# Nanobody mutants against a polar strand and loop

An exposed strand and its neighbouring loop pose an awkward chemical problem. Much of the surface consists of backbone groups and polar side chains that water already satisfies, so a binder must replace the hydrogen bonds it displaces while covering what little nonpolar surface is available. Here the site belongs to an NADH:ubiquinone oxidoreductase 30kDa subunit domain-containing protein from Chloroflexota, and the binder is a 119-residue nanobody.

Target sequence: MSATEEILQNAEDLLQPYAQSLTRPETTRLDVYLQRENLLAAVKALVDARWGYLSTITGIDRPAPAAEDDQTQPEGEIEVLYSFCSGAAVVSLRVRVPYSNAVLPSICPLIPSATLGERELMEMFGVKVEGTPDTSRLILADSWPEGVYPLRKSFVPPVRVSGEAEGG

Starting nanobody: EVQLVESGGGLVQAGGSLRLSCAASGFTFRSYAMGWYRQAPGKQRVVVASIFVNGSTEYPDSVKGRFTISRDNAKNTVYLQMNSLKPEDTAVYYCAKLDYSRYGLPDHWGQGTQVTVSS

Predicted complex (target, then binder):
């Protein structure tokens, strides 16, 4: 067993009690799918074991799949990846929340440096991060319309009304 | 290759019980969520139970309290205990391996086992 595999196996053992499913997409990666109510416990397990460090928080818009029959319309979701690194090993905690209830708890009480990633998540995807220490905008202008999230697949850029030429 | 083999279906009177089994092979069973689906004639295949790696379970309201999914990782087997059966539970029941990289949708199915509930 390689050193990387031992590191990944340790994370798998720590995280199995919280997982919906676990996958190994690559030999250096472990993906752990979680329900949102298990997020804090999973993060705490890694922090308490001093398993690596939080590298990124990434949002992904997952619109509902197109259906030929709309009798069953699953809601689209925002998927949020909390990626931790230890050596070459990467562990991603993957949590999905529906558009109608796009709410996650802040992990800042466990990892204070998560604040910037949480602010970006709220701003770009409209996920409410409960208990996050700072909700002010990080990237978008203060004049940006409320409820308009530029990294959602539904986003349509505003029509330009200035005299400046544009492609879009 | 992933294989899922259901058993335990049959004919039962309303109010009765059945226990379905699904023997799984060809993948690391303990690492995947599993589900039971059913398809009544002329209807879409719909979920009736899911069980996750952590042991938690989910059920639609139509079967909640009557159906119980369980798993045995040592035997690579998932079960569906169906109690208080009703004629509307008549369907082909399918075991499914769930792929959470694809919204938790099934990526493999068994051949199905017929459950018929007579009034």

All structures and effects on binding come from computation, not experiment. Residues are numbered sequentially along each chain rather than by an antibody scheme.

## 1. V53H

The predicted interface for V53H is far worse than that of the starting design. In CDR2, Val53 nestles against target Gln16, Ala19, Gln20, Ser21 and Leu22, while its backbone hydrogen-bonds to Gln16 and Gln20. With histidine, no reliable binding mode emerges. The larger, polar ring may not fit so close to the strand, and the start remains the best design so far.

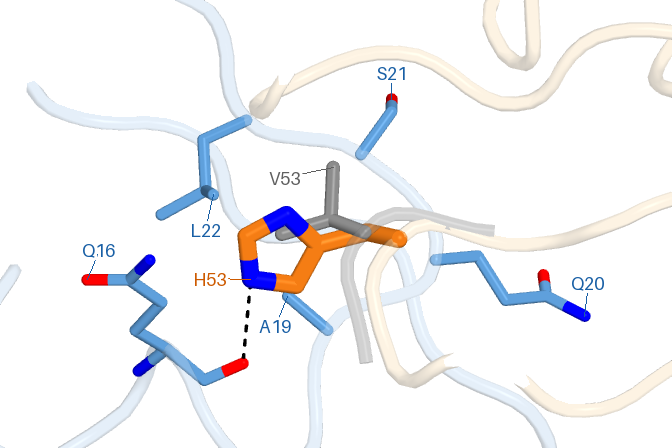
V53H, with the old side chain gray, the new one orange, and target Gln16, Ala19, Gln20, Ser21 and Leu22 blue. In every panel, a dashed line is a polar contact in that particular model; some don't hold up in repeat predictions, and the text doesn't count them.

## 2. S101G

Carrying S101G, the modelled complex appears far less stable than the best design so far. Ser101 in CDR3 only grazes target Tyr33 and Arg96, yet the mutant cannot be placed with confidence. Such light contacts do not explain the loss, though glycine may loosen the loop.

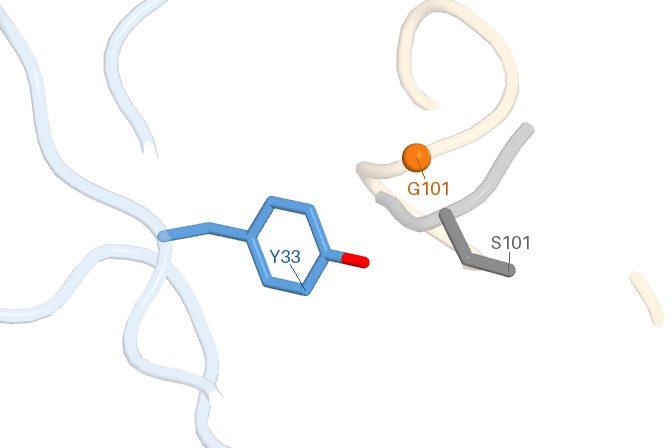
S101G beside target Tyr33.

## 3. Y103V

The Y103V mutant is predicted to bind much worse. Tyr103 in CDR3 lies against target Arg62, Pro65 and Arg96 and hydrogen-bonds to the backbone of Pro63. Valine leaves the docking uncertain. It lacks tyrosine's reach, and its branching next to the backbone may also restrict the loop's shape.

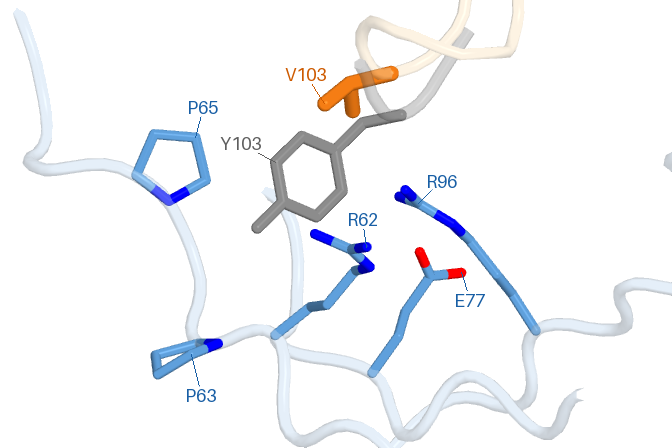
Y103V among target Arg62, Pro63, Pro65, Glu77 and Arg96.

## 4. S31P

The computed interface for S31P falls far below that of the best design so far. Ser31 in CDR1 uses its backbone to hydrogen-bond with target Ser21 and Leu22, whereas the mutant has no dependable pose. Proline lacks an amide hydrogen and constrains the chain, which probably upsets this pairing.

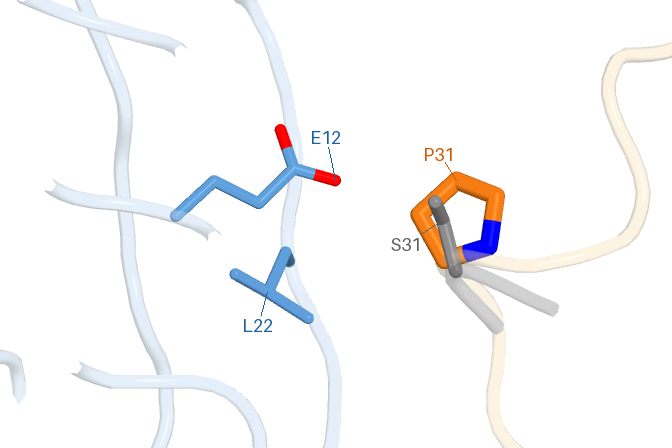
S31P near target Glu12 and Leu22.

## 5. S101L

With S101L, the predicted complex appears much less stable. Serine's light touch on target Tyr33 and Arg96 gives way to an unresolved binding mode. A purely nonpolar side chain may suit these surroundings poorly, but the contacts offer no clear cause.

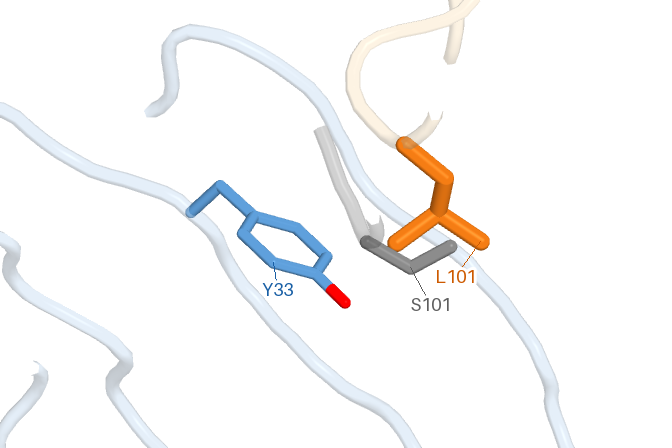
S101L next to target Tyr33.

## 6. E58Q

The E58Q mutant is expected to bind about as well as the best design so far. Glu58 in CDR2 hydrogen-bonds to target Gln35, which the replacement glutamine only brushes. That bond seems to add little, perhaps because water competes for it. Glu58 stays.

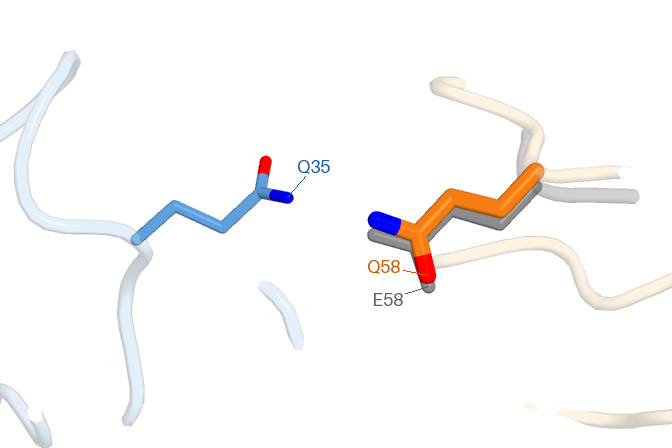
E58Q opposite target Gln35.

## 7. Y100T

The modelled interface for Y100T is far worse. Tyr100 in CDR3 rests on target Gln20, Ser21 and Tyr33, and threonine yields no trustworthy complex. The short side chain probably cannot span the surface that the ring covers.

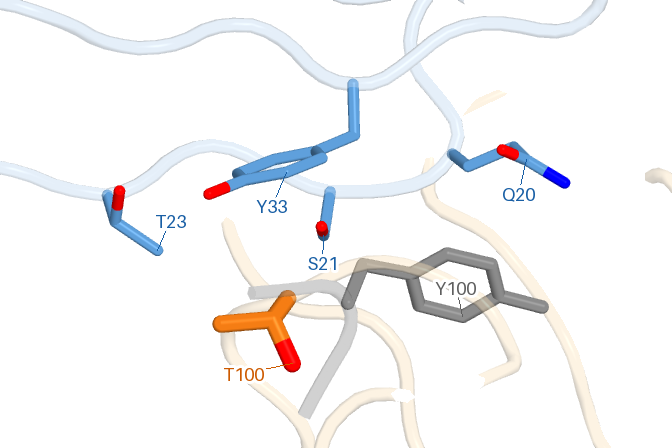
Y100T with target Gln20, Ser21, Thr23 and Tyr33.

## 8. Y100W

Carrying Y100W, the computed complex also appears far less stable. Tryptophan remains aromatic, but no convincing arrangement replaces tyrosine's packing against target Gln20, Ser21 and Tyr33. Since both a smaller and a larger residue fare badly, this position seems to depend on a close match of shape.

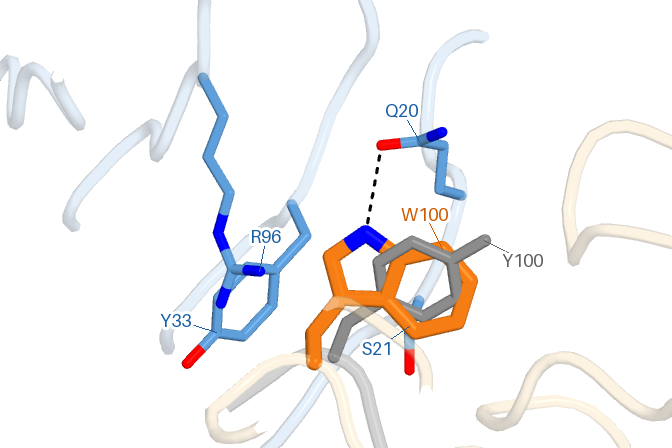
Y100W with target Gln20, Ser21, Tyr33 and Arg96.

## 9. N54Q

For N54Q, predicted binding is worse. Asn54 in CDR2 follows the target loop at Pro17, Tyr18 and Ala19, hydrogen-bonding to the Ala19 backbone through both its own backbone and its side chain. The mutant's placement is uncertain. Glutamine's extra methylene may carry the amide past its partner.

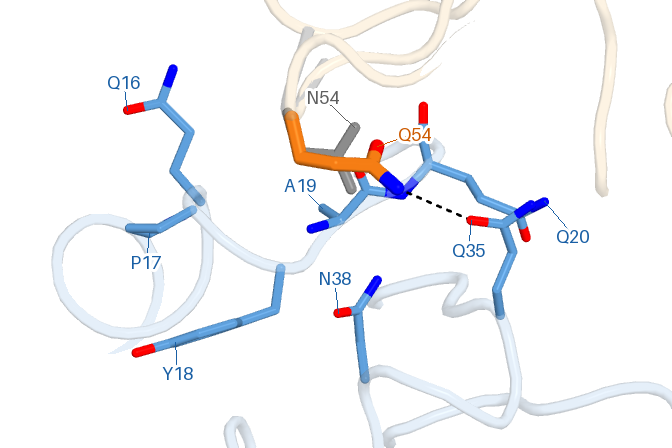
N54Q along target Gln16 to Gln20, with Gln35 and Asn38.

## 10. F52S

The predicted interface for F52S is worse than that of the best design so far. Phe52 in CDR2 covers target Gln20 and Gln35, while serine reaches only Gln20. Binder Asn54 also loses its packing against target Pro17, suggesting that the ring helps seat the neighbouring residues.

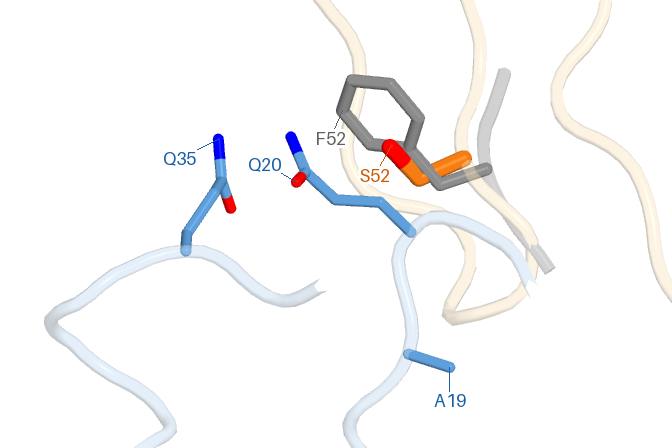
F52S near target Ala19, Gln20 and Gln35.

## 11. V53Q

With V53Q, the modelled complex appears much less stable. Valine's snug seat between target Gln16 and Leu22 is replaced by no well-defined pose. Glutamine is flexible, but it may be too long and too polar for this space.

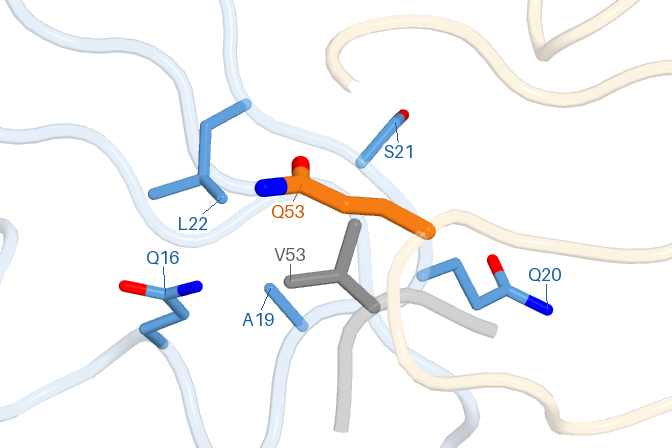
V53Q among target Gln16, Ala19, Gln20, Ser21 and Leu22.

## 12. Y103L

The Y103L mutant is predicted to bind worse. Leucine still contacts target Arg62 and Arg96 and gains a backbone hydrogen bond to Arg96, but loses the Pro65 packing and the bond to Pro63. The penalty is smaller than valine's, possibly because leucine branches farther from the backbone.

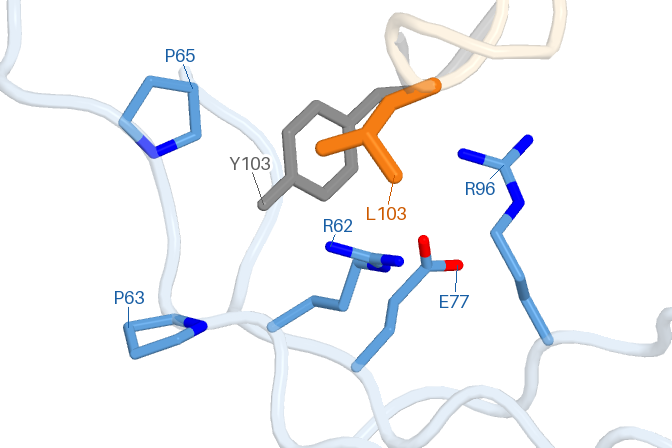
Y103L among target Arg62, Pro63, Pro65, Glu77 and Arg96.

## 13. S101Y

The computed interface for S101Y is far worse. Where serine skims target Tyr33 and Arg96, tyrosine leaves the nanobody without a reliable placement. A bulky, rigid ring may be hard to accommodate here.

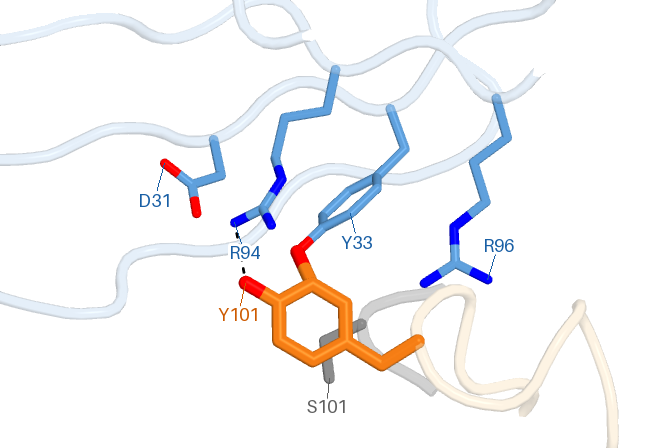
S101Y near target Asp31, Tyr33, Arg94 and Arg96.

## 14. R102D

Carrying R102D, the predicted complex appears about as stable as the best design so far. Arginine and aspartate at this CDR3 position both make only marginal contact with target Arg96. Indifference to a charge reversal suggests that the side chain mostly faces solvent. Arg102 stays.

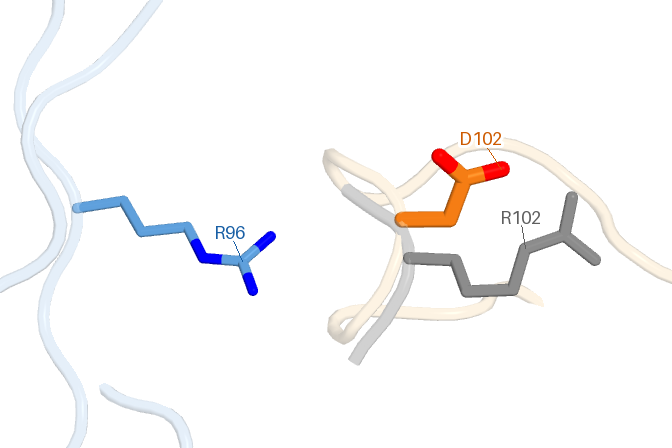
R102D beside target Arg96.

## 15. V53R

For V53R, expected binding is far worse than for the best design so far, which is still the start. No credible pose emerges. Arginine would bring length and charge where valine fits closely, probably preventing the backbone pairing with target Gln20.

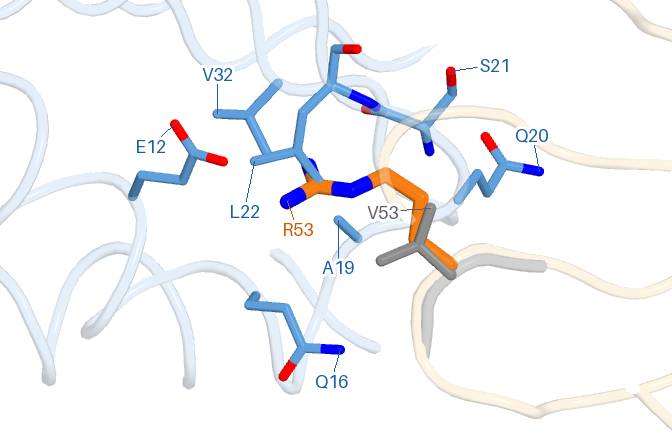
V53R laid onto the earlier design's pose, with target Glu12, Gln16, Ala19 to Leu22, and Val32.

## 16. Y103G

The predicted interface for Y103G is better than that of the best design so far. Glycine gives up tyrosine's contacts with target Arg62, Pro63 and Pro65 and scarcely reaches Arg96, so the contacts do not explain the gain. It may allow a CDR3 conformation that tyrosine, leucine and especially valine disfavor. Y103G is carried forward.

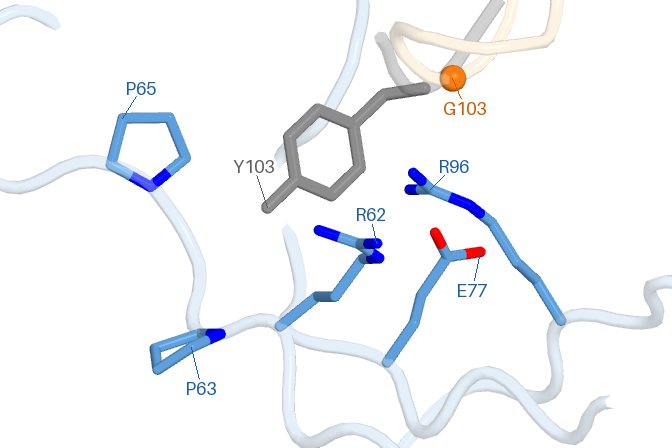
Y103G among target Arg62, Pro63, Pro65, Glu77 and Arg96.

## 17. S101E

With S101E added, the modelled complex appears more stable than with Y103G alone. In this background, Ser101 already sits against target Tyr33. Glutamate keeps that contact and adds a backbone hydrogen bond to target Arg96. Its negative charge may also suit the nearby arginine, although no salt bridge appears. The other mutations at 101 were made with Tyr103 present, so they are not a clean comparison. S101E/Y103G becomes the best design so far.

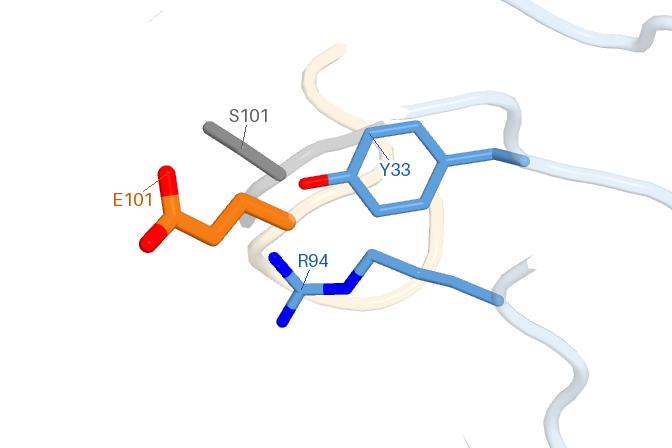
S101E near target Tyr33 and Arg94.

## 18. S31R

The S31R mutant is predicted to bind better than the best design so far. Arg31 preserves serine's backbone hydrogen bonds to target Ser21 and Leu22, while its side chain lies against Leu22 and forms a salt bridge with Glu12 on a target helix. These additions seem to outweigh any repulsion from nearby target Arg24. S31R is kept.

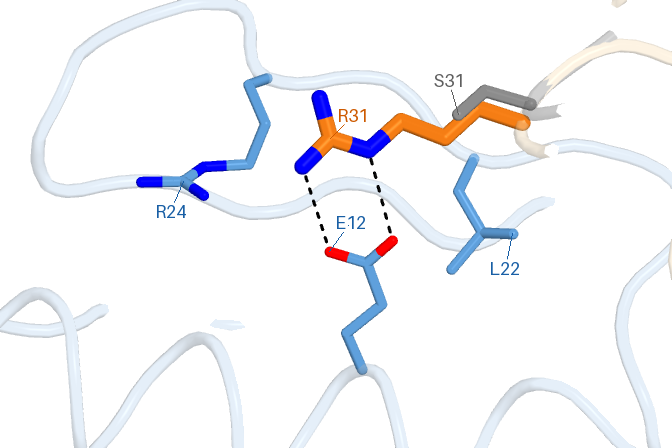
S31R with target Glu12, Leu22 and Arg24.

## What the predictions favor

The best design overall is S31R/S101E/Y103G, with a confidently modelled interface and predicted binding far better than the start's.

Final nanobody: EVQLVESGGGLVQAGGSLRLSCAASGFTFRRYAMGWYRQAPGKQRVVVASIFVNGSTEYPDSVKGRFTISRDNAKNTVYLQMNSLKPEDTAVYYCAKLDYERGGLPDHWGQGTQVTVSS

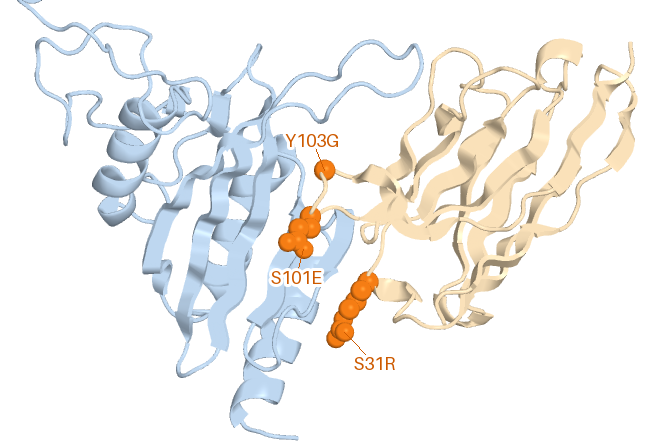
The whole final complex, with the target pale blue, the binder pale orange, and side chains that differ from the start as orange spheres.

The predictions favor a binder that pairs its backbone with target Ala19, Gln20 and Leu22, here through positions 54, 53 and 31. Around those bonds they prefer closely fitted side chains: aromatic Phe52 over target Gln20, compact nonpolar Val53 against the strand, the short amide of Asn54 along the loop, and Tyr100 across target Gln20, Ser21 and Tyr33.

At the edges, they favor a long, positive side chain at binder position 31 that reaches target Glu12, glycine at 103 and, alongside that glycine, glutamate at 101 near target Arg96. Charge seems to matter little at binder positions 58 and 102.

The changes to avoid in the binder are proline at 31, larger polar or charged residues at 53, a longer amide at 54, loss of the ring at 52, threonine or tryptophan at 100, and branched aliphatic residues at 103. Glycine, leucine and tyrosine are also disfavored at 101, at least while Tyr103 is present.